The target is a methyltransferase from Desulfobacterales.

Target sequence: MRIIGGSLGGRKLASIRGMAIRPTADRVREAVFNILGSQSREAVVLDLFAGTGALGLEALSRGARRTVFVDHAAQAITLIRKNIVLCRIEDSAHVLQWDIIQNLHCLRPYQGVFDLIFIDPPYKRQMIASALIHLTGACLASPGAVAVAEHDASETIQLPPVWHLTDQRRYGHTGISFLTYQPSNIET

Starting binder sequence: MSEEEFFRRHSRAIAEAAREDPEFIDLLFRFAKEADNAESYREYFRLFREFLRELLRRLRRRR

Structure prediction before any mutation:
């Protein structure tokens, strides 16, 4: 696994031993960022279920301002921090060990600031829908924010009303859904 | 006024500042990382008050 483009392009990332990341992940990541285009530039990024941090690191390489990485697993936190040091981007990264399925209260200071959000959970139990509910409830997304959800190609994602599907792509068994945050109108 | 209510009252101003002032996100990022290491609620809310004071100062300069 490696960073594909931007200022850090070509750097190999540390990975979890015995938990091989599929080779198509690099190709899928490249496609995602081609579709995003300049949307990562100067973005405040949230990488949920970050794993090695590949998505959040790619965003930083392509001009994102800051990335917050969240994962439940201690091994993932160790790998994310190692990759941040390898990339020399410590000042641009904030790493949190947290159980996303329960809530996102760890992100309370970041209300309304996230422009680009990656959601790449294990393919189980409607975890994307749960993450979107928590994002909405904690008011973390900025108006017009983009969420990129990776899921099994056969999965239909249940969306909260303020999240709208704008694009969907399929790469073999992998589905990628692009969502836009549009907060509810204020009743007068 | 509780500290949670104070934060809630200023959450919109925080979001607006983040969208309008690139230096604000740097300030917020530093606060958030320091708050992770706070050993008590007293320390956390001291850090929050310092952050909010600076935020309000920056918002005043933009008016």
């Amino acid at each position: 696994m490696r960073i594909i483009g931007g200022s850090l392009g070509g750097r190999k990332l540390a990975s979890i031993r015995g938990m091989a990341i599929r080779p198509t992940a690099d190709r899928v990541r490249e496609a995602v960022f081609n579709i995003l285009g300049s949307q990562s530039r100067e973005a405040v990024v949230l990488d949920l279920f970050a794993g090695t941090g590949a998505l959040g690191l790619e965003a930083l390489s392509r001009g994102a301002r800051r990335t917050v990485f969240v994962d439940h697993a201690a091994q993932a936190i160790t790998l994310i921090r190692k990759n941040i040091v390898l990339c020399r981007i410590e000042d641009s990264a904030h790493v949190l060990q947290w159980d996303i399925i329960q809530n996102l209260h760890c992100l309370r200071p970041y209300q309304g600031v996230f422009d680009l959000i990656f959601i790449d959970p294990p393919y189980k139990r409607q975890m994307i829908a749960s993450a979107l509910i928590h994002l909405t409830g904690a008011c973390l997304a900025s108006p017009g924010a983009v969420a990129v959800a990776e899921h099994d190609a056969s999965e239909t994602i249940q969306l909260p009303p303020v999240w709208h599907l704008t694009d969907q792509r399929r790469y073999g068994h992998t589905g990628i859904s692009f969502l836009t945050y549009q907060p509810s109108n204020i009743e007068t | 006024m509780s500290e949670e209510e104070f934060f809630r009252r200023h959450s919109r101003a925080i979001a607006e500042a983040a969208r309008e002032d690139p230096e604000f996100i740097d300030l917020l990022f530093r606060f958030a990382k320091e708050a992770d290491n706070a050993e008590s609620y007293r320390e956390y809310f001291r850090l929050f008050r310092e952050f909010l004071r600076e935020l309000l100062r920056r918002l005043r300069r933009r008016r």

All structures and binding effects described here are predicted by computation, and none has been measured.

What does Ser11→Leu + Ile14→Val + Tyr41→Glu + Arg63→Gln do to the starting binder? None of these residues has a steady target contact. The variant is predicted to boost binding and becomes the current lead. Leu11, in helix 1, packs against target Pro109 and Gln111, while Glu41, in helix 3, forms a salt bridge with target Arg108. Binder Tyr44 also engages that arginine. These contacts plausibly help, though no substitution can be credited alone.

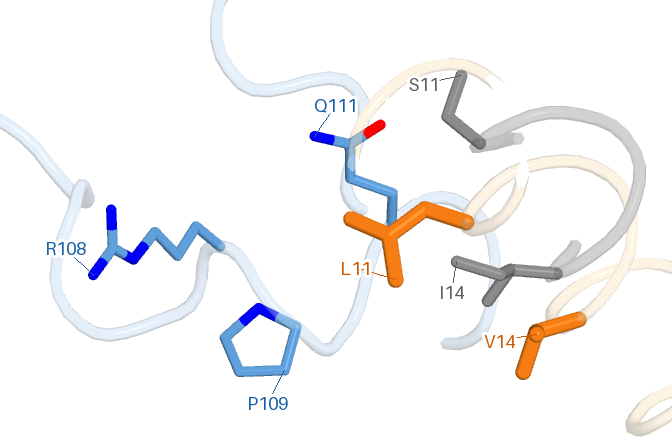
Ser11→Leu and Ile14→Val with target Arg108, Pro109 and Gln111; old side chains are gray, new ones orange and target residues blue. Here and below, any dashes link polar atoms that lie close in one sampled model; some don't hold up in repeat predictions, and the text doesn't count them.

What about reversing a charge in helix 2 with Arg30→Glu? The arginine makes no lasting contact with the target. The substitution is expected to enhance affinity and is carried forward. Glu30 has no steady partner either, so contacts do not explain the gain.

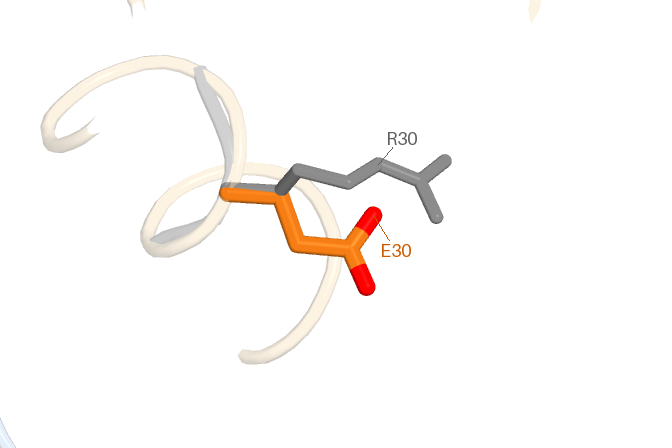
Arg30→Glu, with no target residue near enough to draw.

How does Glu23→Leu + Glu41→Arg fare? Glu23, in helix 2, grazes target Arg65, and Glu41 pairs with target Arg108. Predicted binding diminishes sharply. Leu23 still grazes Arg65, but the salt bridge at position 41 is gone. Putting a positive charge near Arg108 is a likely cause, although the leucine may contribute.

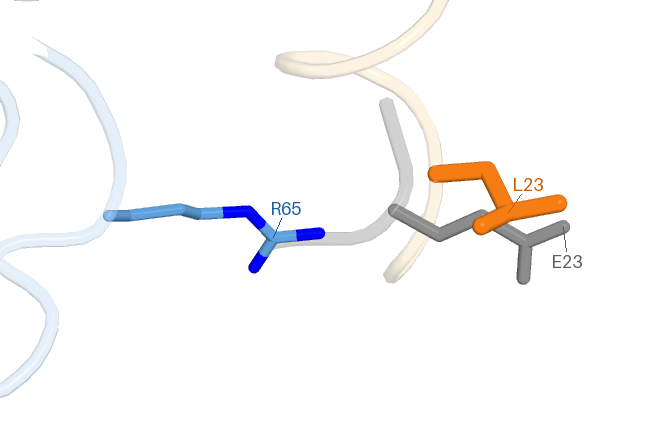
Glu23→Leu beside target Arg65.

What follows from Glu23→Asn + Ile25→Asp? Glu23 brushes target Arg65, while Ile25, also in helix 2, rests on target Val44 and Val113. The pair is predicted to be very harmful, and the binder cannot be placed reliably. Burying a carboxylate against the valines would probably be costly.

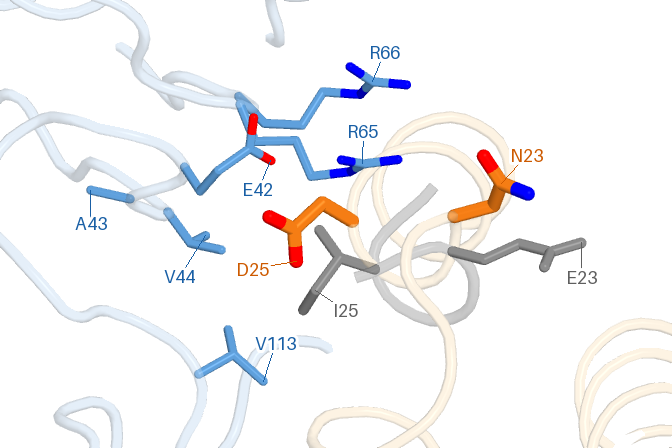
Ile25→Asp and Glu23→Asn, overlaid on the current lead's pose, near target Val44, Arg65, Arg66 and Val113.

What does Tyr44→Met do in helix 3? The tyrosine lies against target Arg108 and hydrogen-bonds to it. This change is expected to reduce affinity. Met44 finds no steady contact, and the salt bridge from binder Glu41 also disappears, suggesting that the tyrosine helps position the arginine.

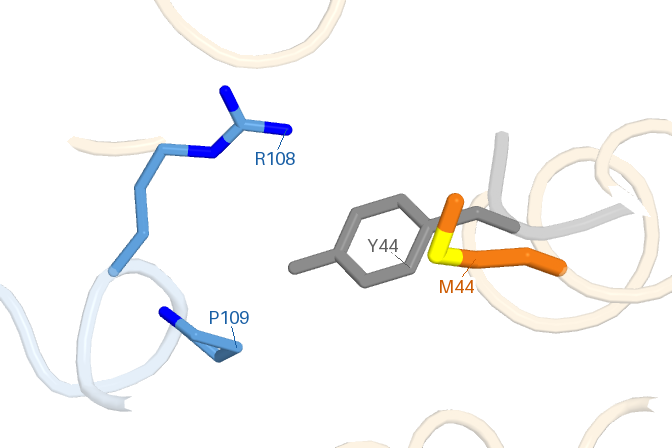
Tyr44→Met with target Arg108 and Pro109.

How does helix 2 respond to Phe29→Tyr + Lys33→His? Phe29 nestles among target Arg66, Thr67, Val68, Ser92, Ala93, His94 and Tyr110. Lys33 lies on target His94 and hydrogen-bonds to the backbone of Glu90 and Ala93. The variant is predicted to diminish binding greatly, and its placement is uncertain. The added hydroxyl may crowd the pocket, or histidine may fall short of the backbone oxygens.

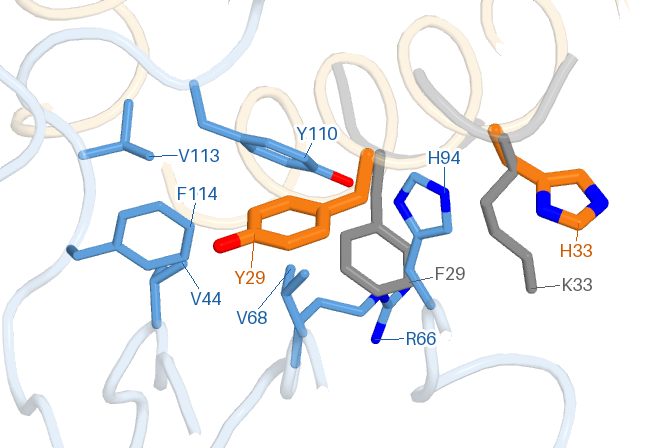
Phe29→Tyr and Lys33→His, overlaid on the current lead's pose, near target Arg66, Val68, His94 and Tyr110.

What happens with Tyr44→Gln? Tyr44 offers target Arg108 both a ring and a hydroxyl. Expected affinity drops steeply. Gln44 makes no steady contact, and binder Phe7 loses its packing on Arg108 too. Hydrogen-bonding ability without the ring is apparently not enough.

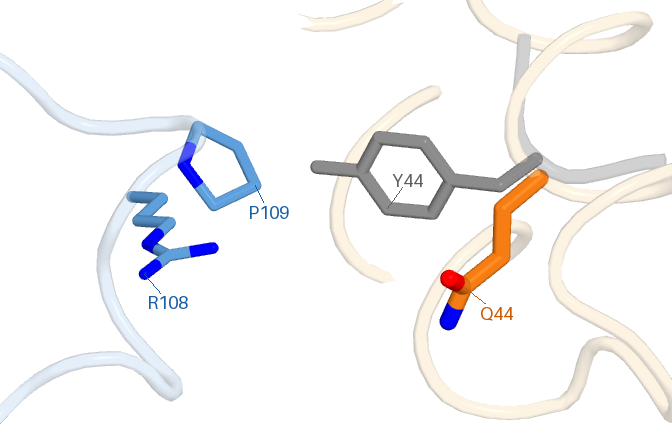
Tyr44→Gln with target Arg108 and Pro109.

What is the effect of Glu23→Asp + Lys33→Ala? Glu23 only skims target Arg65, whereas Lys33 reaches target Glu90, Ala93 and His94. Together the substitutions are predicted to be severely harmful, leaving no dependable binding arrangement. Alanine cannot supply lysine's side-chain hydrogen bonds, which makes it the likelier cause.

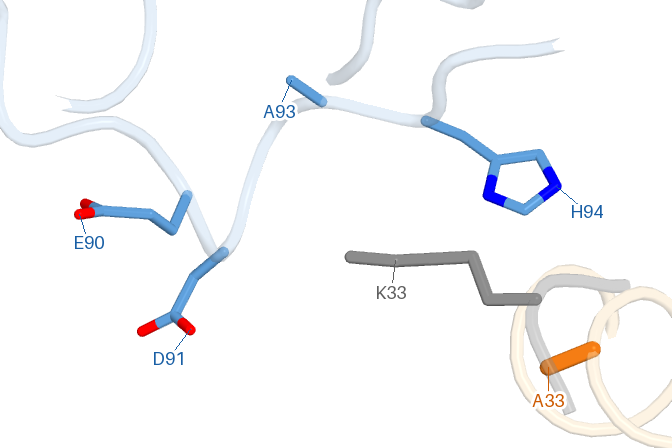
Lys33→Ala with target Glu90, Asp91, Ala93 and His94.

What comes of Ala18→Ile in helix 1? The alanine has no steady target contact. The substitution is predicted to be helpful and joins the current lead. Ile18 just reaches target Val113, while binder Ile25 gains packing on target Arg66 and binder Pro22 loosens from Arg65. The larger side chain may fill space beside the hydrophobic patch.

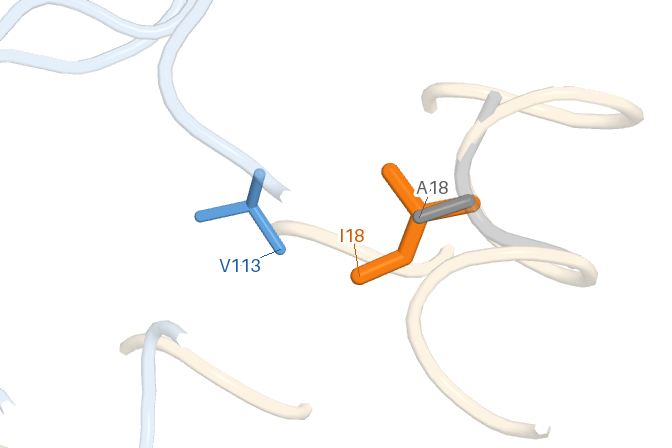
Ala18→Ile beside target Val113.

How does Phe7→Asp + Glu23→Tyr + Glu30→Asn + Lys33→Arg compare? Phe7, in helix 1, covers target Arg108 and Pro109. Glu23 and Glu30 lightly touch target Arg65 and Asp91, respectively, and Lys33 binds the target backbone at Glu90 and Ala93. The combination is expected to reduce affinity substantially. Asp7 gains a salt bridge to Arg108, and Arg33 keeps the backbone bonds and adds one to Asp91. However, binder Leu11, Ala15 and Arg19 lose contacts with target Pro109 and Gly112, so the new polar interactions may not repay a loosened helix 1.

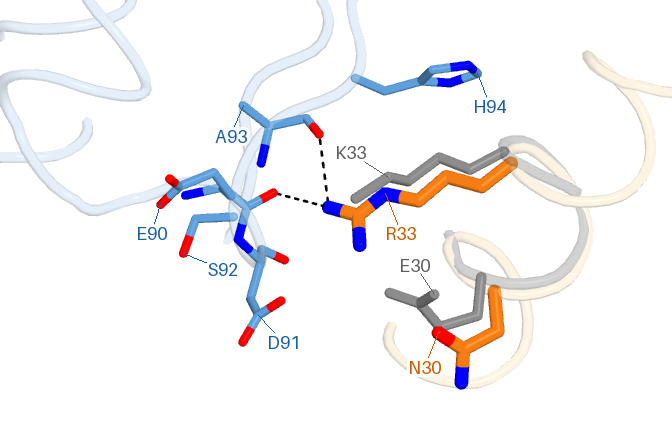
Lys33→Arg and Glu30→Asn with target Glu90 through His94.

Where does Tyr44→Trp lead? Tyrosine's ring and hydroxyl both engage target Arg108. The exchange is predicted to diminish binding. Trp44 packs against target Arg108 and Pro109 but lacks the hydrogen bond. Taken with methionine and glutamine, this suggests the position needs both ring and hydroxyl.

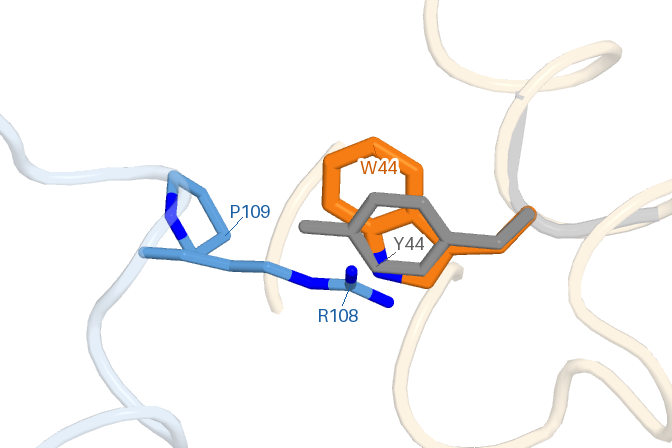
Tyr44→Trp with target Arg108 and Pro109.

And what of Phe45→Tyr, next along helix 3? Phe45 has no regular target partner. The change is predicted to be harmless but no real improvement, and the current lead stands. Tyr45 only brushes target Arg108, probably too lightly to matter.

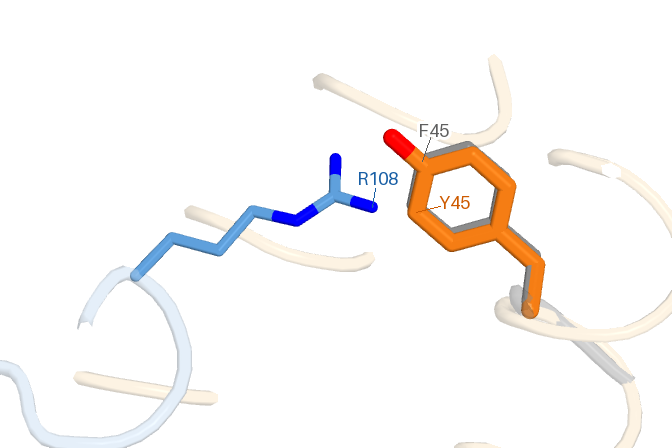
Phe45→Tyr beside target Arg108.

What does Ala32→Arg bring to helix 2? The alanine sits against target Pro109 and Tyr110. It is expected to reduce affinity markedly. Arg32 keeps those contacts, adds target His94 and hydrogen-bonds to the backbone of target Cys106. Yet binder Arg19, Ile25 and Glu41 lose interactions, and binder Arg8 comes near the like-charged target Arg108. The bulky side chain probably shifts the whole binder.

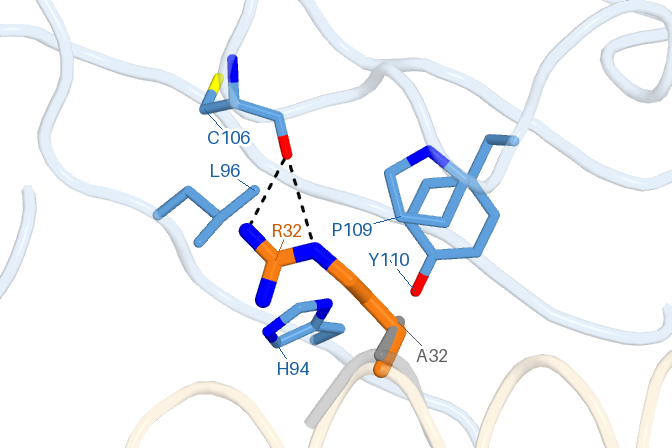
Arg32 in place of alanine, among target His94, Leu96, Cys106, Pro109 and Tyr110.

How is Arg19→Pro + Phe31→Leu received? Arg19, in helix 1, hydrogen-bonds to the backbone of target Gly112 and lies on target Pro143, while Phe31, in helix 2, touches target Pro109. A large loss of binding is predicted, with no trustworthy model of the complex. Proline cannot donate that hydrogen bond and may distort the helix, and leucine may cover Pro109 less well.

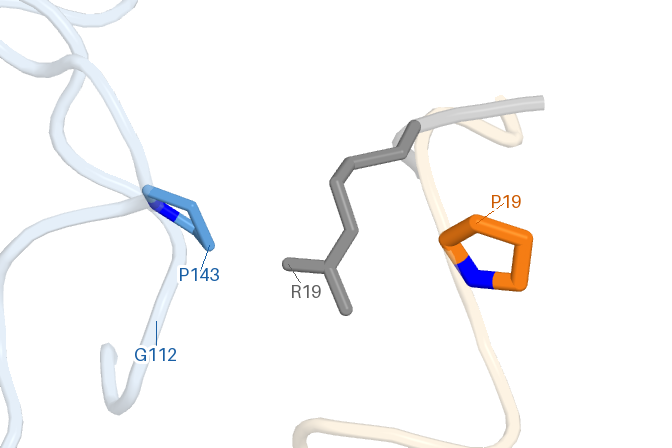
Arg19→Pro with target Gly112 and Pro143.

What results from Pro22→Lys + Leu59→Arg? Pro22, in helix 2, scarcely meets target Arg65, and Leu59, in helix 3, has no steady target contact. The variant is predicted to boost binding and becomes the current lead. Lys22 forms a salt bridge with target Asp115, hydrogen-bonds to the backbone of target Glu42 and packs along Arg65. Arg59 gains no steady partner, so the lysine is the likelier contributor, though it is not tested alone.

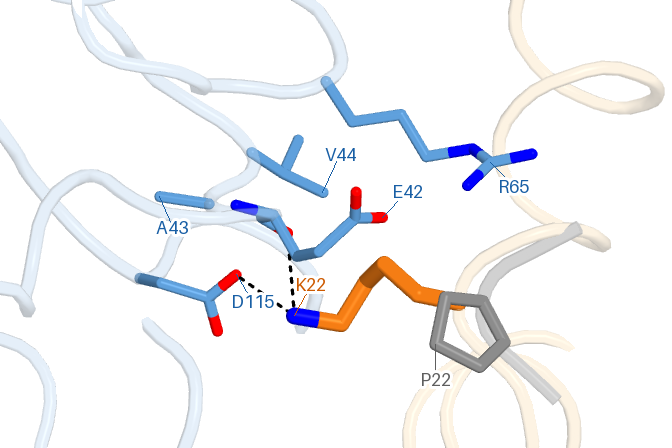
Pro22→Lys with target Glu42, Ala43, Val44, Arg65 and Asp115.

What does Leu28→Tyr + Phe29→Tyr + Lys33→Ile + Tyr44→Phe do? Leu28 rests on target Pro109 and Tyr110, Phe29 fills the neighboring pocket, Lys33 bonds to the target backbone, and Tyr44 holds target Arg108. The set is predicted to be highly harmful, and no convincing complex emerges. Crowding at positions 28 and 29 or the removal of hydrogen-bonding groups at 33 and 44 could each be responsible.

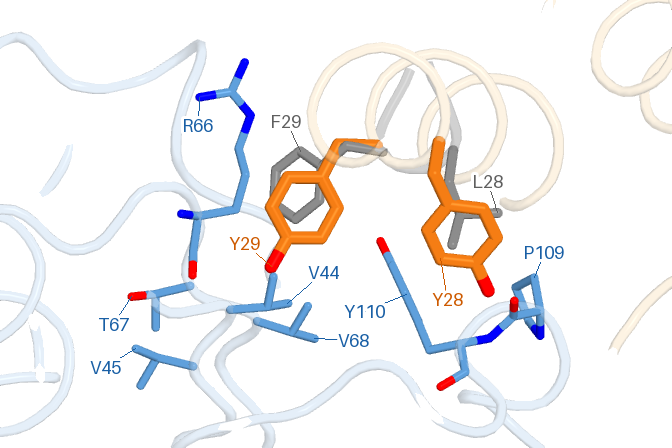
Phe29→Tyr and Leu28→Tyr, overlaid on the current lead's pose, near target Arg66, Val68, Pro109 and Tyr110.

The best design overall carries Ser11→Leu + Ile14→Val + Ala18→Ile + Pro22→Lys + Arg30→Glu + Tyr41→Glu + Leu59→Arg + Arg63→Gln. It has a confidently modelled interface and is predicted to bind far better than the starting binder.

Final binder sequence: MSEEEFFRRHLRAVAEAIREDKEFIDLLFEFAKEADNAESEREYFRLFREFLRELLRRRRRRQ

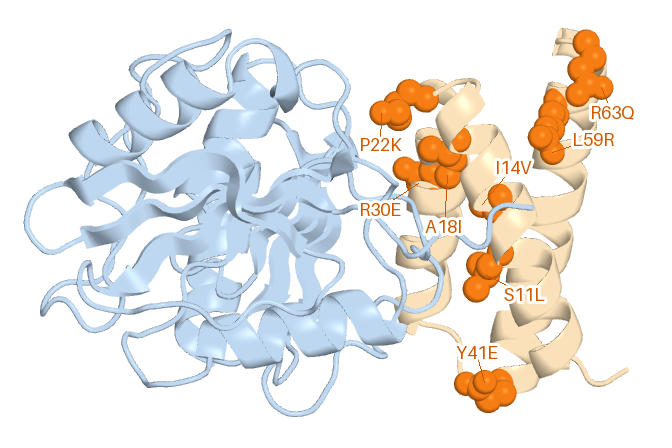
The final complex, with the target pale blue, the binder pale orange and side chains that differ from the start as orange spheres.

For this target, the predictions favor a hydrophobic face on binder helix 2. Ile25 covers target Val44 and Val113, Phe29 fills the pocket between target Val68, His94 and Tyr110, and Leu28, Phe31 and a small Ala32 meet the Pro109–Tyr110 stretch. Helix 1 extends this face with Phe7, Leu11, Ala15 and Ile18.

Around it, they favor well-matched polar groups: binder Lys22 for target Asp115, Asp26 for target Arg65 and Arg66, and Asp36 for target His94. Long hydrogen-bond donors at binder positions 19 and 33 reach the target backbone, and binder Glu41 with Tyr44 suits target Arg108.

The predictions argue against arginine at binder position 32 and against methionine, glutamine or tryptophan at 44. Less certainly, because these changes come only in combinations, they also disfavor acids at 7 or 25, proline at 19, tyrosine at 29, shorter side chains at 33 and a positive charge at 41.